User: What surface does this minibinder cover? The target is a DUF3630 domain-containing protein from Bacteroidota.

Target sequence: MKPKLEIDKGWTEAIIDDDCGFDKFYKVAHILETNFNLIFTNKLNHFDIIYWDFDFKGSKLVLSYNIYLGISISPLAFKESTLADNNAAEEIGTLLFQKLLNLD

Starting binder: MSAKEVRKKAKKELKKEFRDVSFLIYLAEKDKTVPKETIEKLKKLYGEVANLRAEVHKVKSAEELEEVLKELRKVVEEREKEEAKQ

Backbone model:
């Protein structure tokens, strides 16, 4: 089972959950920290959005929450993301998505 | 185009603009060289997108929904101008 991908001019966003609250963001972040040994940096928490950076397979990625969009993973390089960045986002997004399905 | 089809298009374009504006705000806040004026302009545009989203849920006619799309295109153009300055 794979997450939905949104691709815009070469920038890939792996959609983890498109209808959830802040509580799920922190649950997801905890899973990434504990099950995938990922480390978050540059943690931005604003009114409607949360953006936490992490490294995966040499790519810089972002775990994001937006009240209108939900939780997703995407490359930090945004519209300058490389193929490797986009593949990394899809890969960790897929692994996370599958992990979340197994916790039910 | 029917009201249903225009609403679906508007919702899709709104989601895309939410992603672009919010990500740019995040990147601009990380980059200490970006002027505060640029960050405030992007936050204003984010608020305009939120207002247009509320309109999509409120209005009924295809004509009203096309007007929302027209206004959204103006927001997109202004955001692209700010993005190009970086």
């Amino acid at each position: 089972m794979k997450p939905k991908l949104e691709i815009d001019k070469g920038w890939t966003e792996a959609i983890i959950d498109d209808d959830c609250g802040f509580d799920k963001f922190y649950k997801v972040a905890h899973i990434l920290e504990t099950n995938f040994n990922l480390i978050f940096t540059n943690k931005l928490n604003h009114f409607d959005i949360i953006y936490w950076d992490f490294d995966f397979k040499g790519s810089k990625l972002v775990l994001s929450y937006n009240i209108y969009l939900g939780i997703s993973i995407s490359p930090l390089a945004f519209k300058e993301s490389t193929l490797a960045d986009n593949n990394a986002a899809e890969e960790i997004g897929t692994l996370l998505f599958q992990k979340l399905l197994n916790l039910d | 185009m029917s009201a249903k089809e225009v609403r679906k298009k508007a919702k899709k374009e709104l989601k895309k603009e939410f992603r672009d504006v919010s990500f740019l705000i995040y990147l601009a806040e990380k980059d200490k060289t970006v002027p505060k004026e640029t960050i405030e302009k992007l936050k204003k545009l984010y608020g305009e997108v939120a207002n247009l989203r509320a309109e999509v849920h409120k209005v009924k006619s295809a004509e009203e929904l096309e007007e929302v799309l027209k206004e959204l295109r103006k927001v997109v153009e202004e955001r692209e101008k700010e993005e190009a300055k970086q």

Advisor: It covers a face of strands and loops, with the target's aromatic Trp11, Tyr51, Tyr68 and Phe78 set among acidic residues such as Glu13 and Asp53. The binder's first helix makes most of the contacts, with help from the second. All structures here are computed, and each binding change is a prediction for that variant's interface, not a measurement.

User: What does Phe18Leu do in the binder's first helix?

Advisor: Predicted binding is improved. Leucine rests against the target's Tyr68 and Leu69, as phenylalanine does, and binder Tyr46 gains a hydrogen bond to target Asn66. The smaller side chain may let the surfaces settle together. This design becomes the incumbent, the one the next trial builds on.

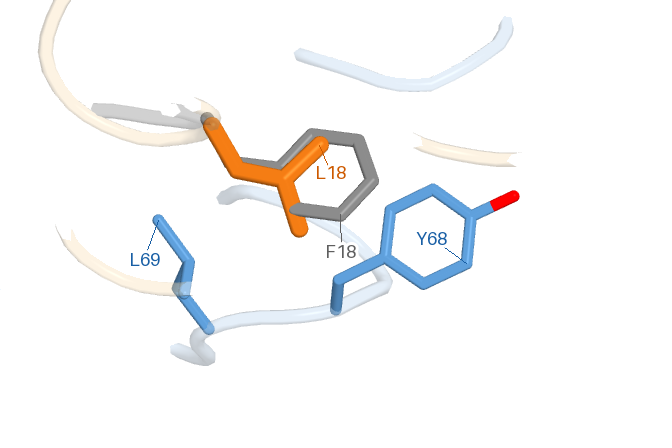
Phe18Leu beside target Tyr68 and Leu69, with the old side chain gray, the new one orange and target residues blue. Dashes in these pictures mark polar contacts in a single prediction; a bond that most other predictions lack is treated as absent in the text.

User: And Ala54Asn, in the second helix?

Advisor: Predicted binding is essentially unchanged. Neither side chain keeps contact with the target. Binder Ser22 loses a hydrogen bond to target Asn66, at no evident cost, and the incumbent stays.

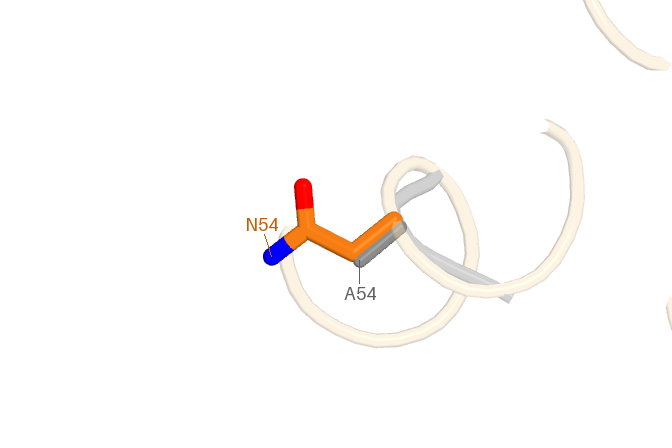
Ala54Asn, with no target residue close enough to draw.

User: What about Leu18Phe, Arg19Ile, Leu27Val and Lys43Leu together?

Advisor: Predicted binding is sharply reduced, and the binder cannot be placed reliably. In the incumbent, Arg19 lies against the target's Glu6, Trp11 and Leu69 and forms a salt bridge with its Glu13. Isoleucine cannot pair with an acid, a plausible cause, though the other mutations may contribute. All are dropped.

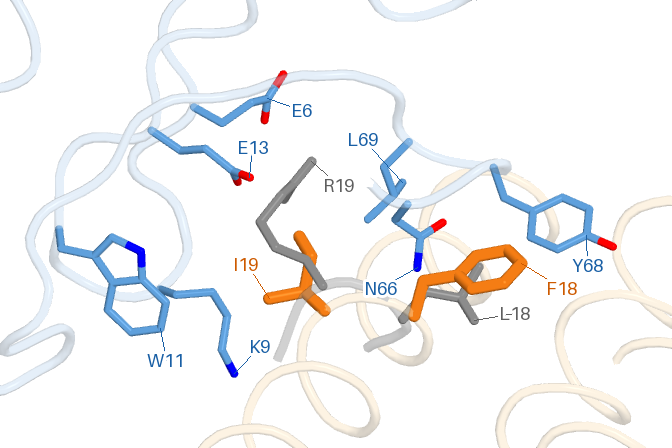
Arg19Ile and Leu18Phe near target Glu6, Trp11, Glu13, Tyr68 and Leu69.

User: How does Lys58Ser fare?

Advisor: The modelled interaction stays about the same. This second-helix position is off the interface with either residue, and lysine is kept.

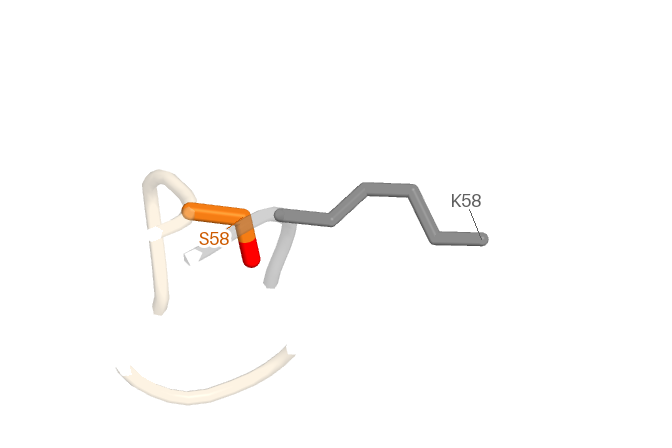
Lys58Ser, with no target residue within drawing range.

User: And the binder's own Glu13Leu?

Advisor: It leaves predicted binding about level. Although it sits in the first helix, neither glutamate nor leucine engages the target, so the incumbent stands.

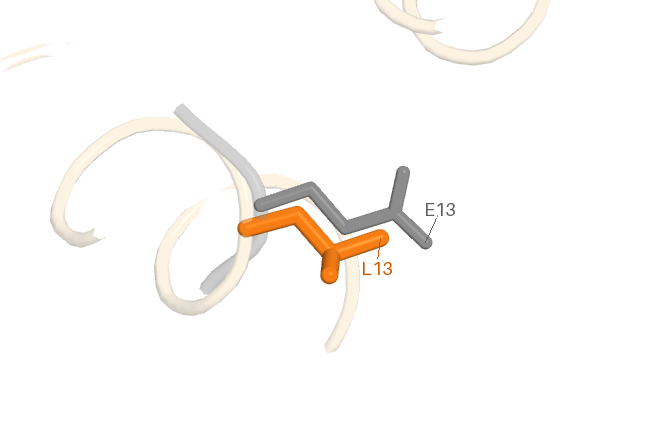
Binder Glu13Leu, with no target residue near enough to show.

User: What comes of Phe23Ile, Lys43Phe and Ala50Gly?

Advisor: The modelled interaction gets much weaker. Binder Phe23 touches the target's Trp11, Tyr51, Val62, Leu76 and Phe78, while isoleucine reaches only Trp11 and Phe78. Hydrogen bonds from binder positions 22 and 23 to target Tyr51 disappear, as does binder Lys16's salt bridge to Asp8. The new Phe43 settles against target His46, and Gly50 only grazes Tyr68. No single mutation can be blamed, and the set is discarded.

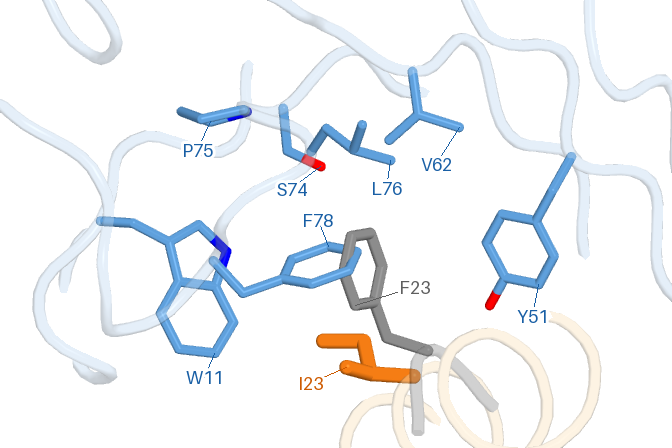
Phe23Ile amid target Trp11, Tyr51, Val62, Leu76 and Phe78.

User: What happens with Arg19Lys, Glu29Thr, Tyr46Phe and Arg53Ile?

Advisor: Predicted binding is greatly reduced. Lysine keeps the salt bridge to target Glu13, and Phe46 trades a hydrogen bond with target Asn66 for contact with Asp48 and Ile49. But Thr29 loses glutamate's hydrogen bond to target His46, and Ile53 loses arginine's contact with Tyr68. Those losses may outweigh the gains. The incumbent remains.

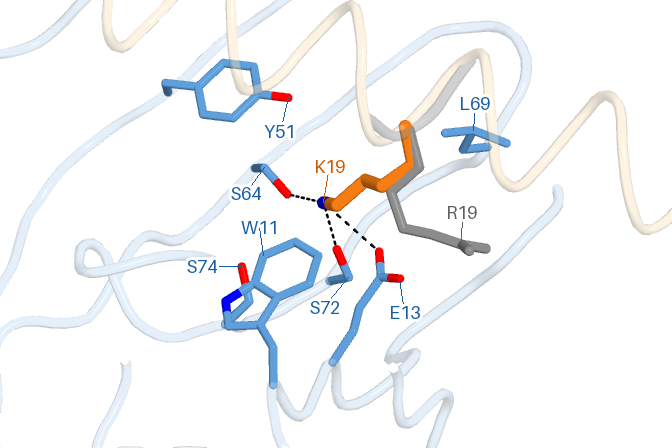
Arg19Lys with target Trp11, Glu13, Ser64, Leu69 and Ser72.

User: And Lys15Trp, Arg19Leu and Leu27Met?

Advisor: A large drop in predicted binding follows, with no dependable bound arrangement, so none is kept. In the incumbent, Lys15 touches target Leu69 and Leu27 touches Phe78. Replacing Arg19 with a hydrocarbon again removes the partner of target Glu13, although the bulky tryptophan could also interfere.

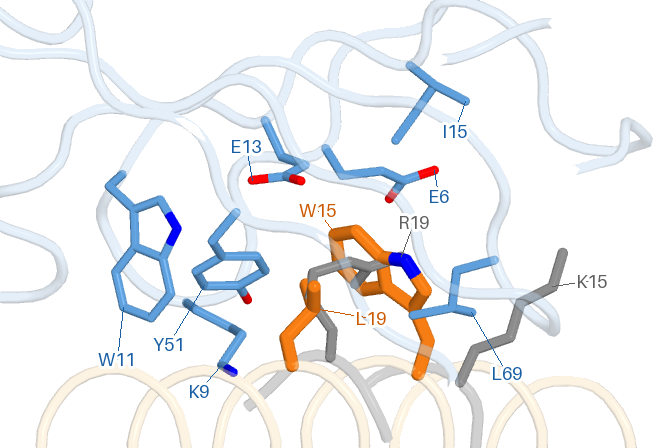
Arg19Leu and Lys15Trp near target Glu6, Trp11, Glu13 and Leu69.

User: What do Lys43Phe, Tyr46Phe and Ala50Gly do together?

Advisor: The modelled interaction gets stronger. Phe43 lies against target His46, which lysine only brushes. Phe46 gives up tyrosine's hydrogen bond but nestles among the target's Asp48, Ile49, Asn66, Ile67 and Tyr68, while Gly50 eases away from Tyr68. Binder Lys15 also gains a salt bridge to target Glu6, and Leu18 a backbone hydrogen bond to Asn66.

Broader nonpolar contact may explain the gain. Each mutation has also appeared in a weaker design, so context seems to matter. This is the new incumbent.

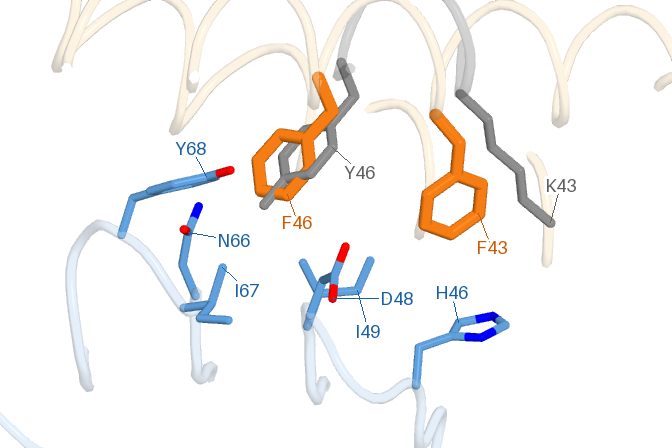
Tyr46Phe and Lys43Phe by target His46, Asp48, Ile49, Asn66, Ile67 and Tyr68.

User: How about Leu18Phe, Tyr26Glu and Arg53Asp?

Advisor: Predicted binding is heavily reduced, and the binder's placement becomes uncertain. The incumbent's Tyr26 covers the target's Leu44, Tyr51, Val62 and Leu76 and hydrogen-bonds to Asp53. Glutamate would put a negative charge beside that acid and those greasy groups, a likely penalty, though positions 18 and 53 also alter contacts with target Tyr68. The set is dropped.

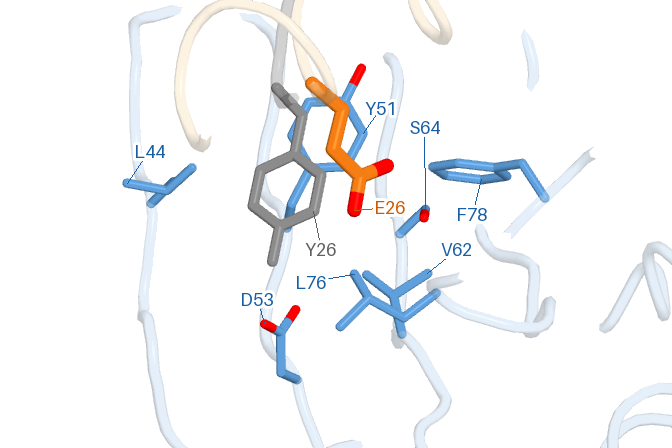
Tyr26Glu among target Leu44, Tyr51, Asp53, Val62 and Leu76.

User: What does Lys58Ser do on this incumbent?

Advisor: Predicted binding is again about unchanged. The position still lies clear of the target, and although binder Phe43 picks up contact with target Ile49, the mutation is not carried forward.

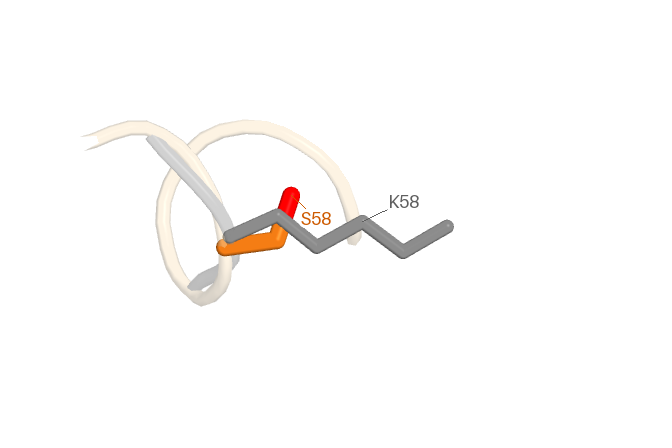
Lys58Ser, with no target residue close enough to appear.

User: And Lys11Glu, Phe23Ile, Lys81Arg and Lys85Ala?

Advisor: Predicted binding is improved, making this the incumbent. Only position 23 touches the target, and isoleucine again keeps just Trp11 and Phe78. Binder Tyr26 now reaches target Phe78, Phe43 meets Ile49, and binder Arg79 no longer sits near the like-charged target Lys79.

The contacts do not clearly explain the gain. Ile23, Phe43 and Gly50 also occur together in a much weaker design that has Tyr46, so Phe46 or the distant mutations may make the difference.

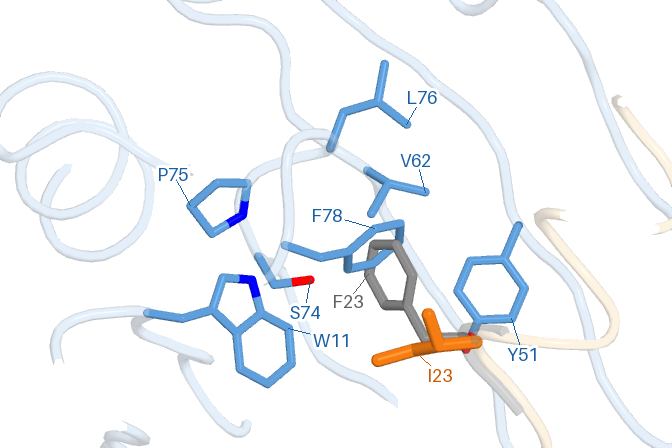
Phe23Ile beside target Trp11, Tyr51, Leu76 and Phe78.

User: What follows from Lys30Ser, Phe46Pro and Arg53Lys?

Advisor: The modelled interaction gets far weaker, with no trustworthy complex. Serine cannot keep Lys30's salt bridge to target Asp53, and lysine may not reproduce Arg53's hydrogen bond to the target's Tyr68 backbone. Proline removes the well-surrounded Phe46 ring and probably distorts the second helix. The incumbent holds.

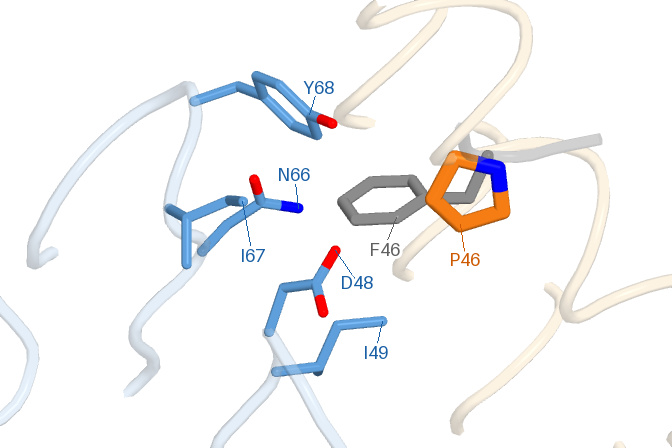
Phe46Pro near target Asp48, Ile49, Asn66, Ile67 and Tyr68.

User: What about Arg53Tyr alone?

Advisor: Predicted binding is reduced. Tyrosine leans on target Tyr68 but loses arginine's hydrogen bond to that residue's backbone. Binder Lys15's salt bridge to target Glu6 and Leu18's backbone bond to Asn66 go too. This suggests arginine helps seat the binder in a way that ring contact does not, and it stays.

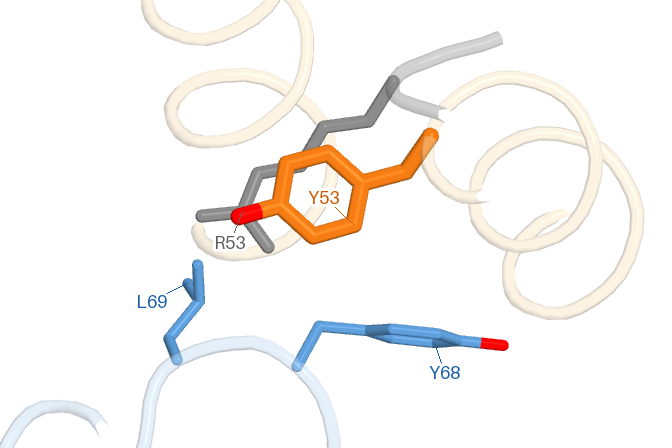
Arg53Tyr next to target Tyr68 and Leu69.

User: And Ile23Pro, Phe43Lys and Phe46Tyr?

Advisor: Predicted binding falls steeply, and no convincing placement emerges. The reversions remove the ring against target His46 and Ile49 and restore a hydroxyl near Asn66. Earlier incumbents tolerate both residues, so suspicion falls on proline, which could kink the first helix where it meets target Trp11 and Phe78. None is adopted.

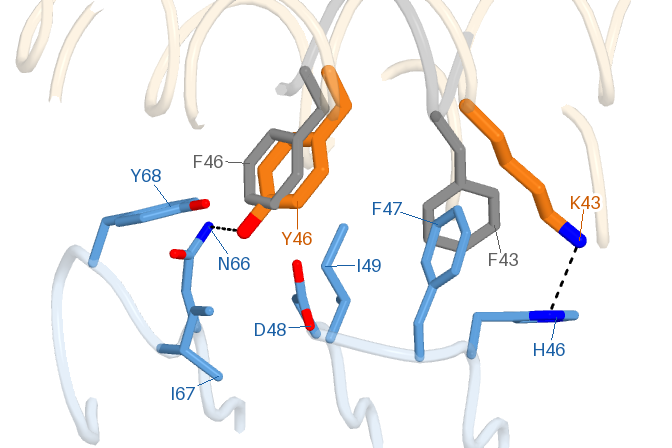
Phe46Tyr and Phe43Lys by target His46, Asp48, Ile49, Asn66 and Tyr68.

User: What do Lys15Arg, Tyr26Gln, Gly47Ala and Arg53Ser give?

Advisor: A much weaker modelled interaction. Gln26 keeps the target's Leu44 and Tyr51 but loses Leu76, Phe78 and the hydrogen bond to Asp53. Arg15 lacks lysine's salt bridge to target Glu6, Ser53 lets go of Tyr68, and Ala47 loses glycine's faint contact there. Binder Arg19 also switches from target Glu13 to Asp8. The damage is probably shared, and the incumbent is retained.

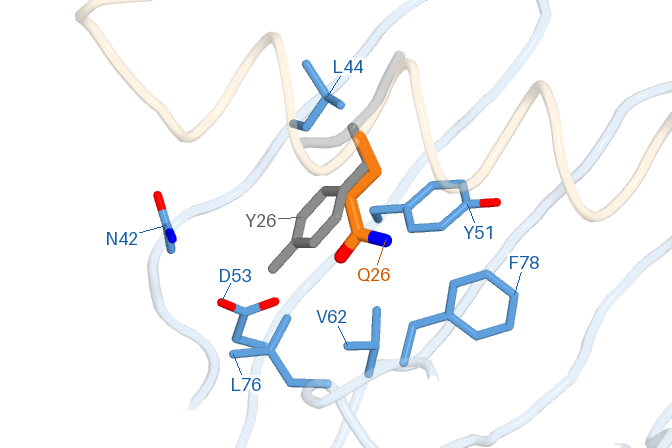
Tyr26Gln among target Leu44, Tyr51, Asp53, Leu76 and Phe78.

User: Which design is best overall?

Advisor: The one carrying Lys11Glu, Phe18Leu, Phe23Ile, Lys43Phe, Tyr46Phe, Ala50Gly, Lys81Arg and Lys85Ala. Its predicted binding is greatly improved over the start, and its interface is modelled with confidence.

Final binder: MSAKEVRKKAEKELKKELRDVSILIYLAEKDKTVPKETIEKLFKLFGEVGNLRAEVHKVKSAEELEEVLKELRKVVEEREREEAAQ

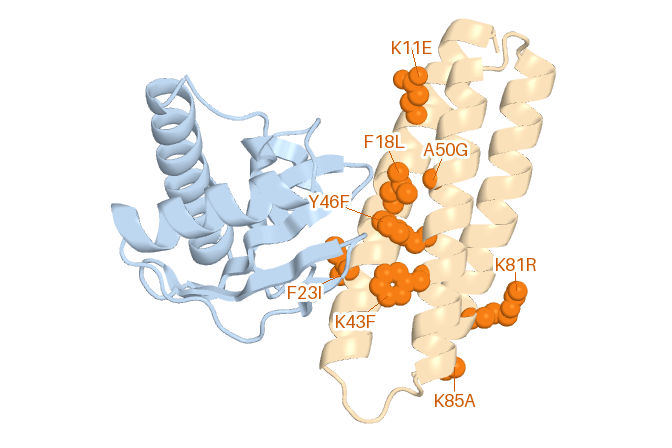
The whole final complex, with the target pale blue, the binder pale orange and side chains that differ from the start as orange spheres.

User: So what does this target want from a binder?

Advisor: The predictions favor a nonpolar center bordered by charged partners. On the first helix, that means Leu18 against the target's Tyr68 and Leu69, hydrophobic residues at 23 and 27 by its Phe78, and Tyr26 spanning its nonpolar patch while bonding to Asp53. Binder Lys15, Lys16, Arg19 and Lys30 meet the target's Glu6, Asp8, Glu13 and Asp53, respectively, and binder Glu29 bonds to its His46. On the second helix, they favor Phe43 and Phe46 around target Ile49, in combination with Gly50, and Arg53 reaching the target's Tyr68 backbone.

They disfavor tyrosine at binder position 53. Hydrocarbons at 19, glutamate or glutamine at 26, and prolines in the contacting helices also look best avoided, though that evidence comes from combined mutations. The substitutions tried at binder positions 13, 54 and 58, away from the interface, make little predicted difference.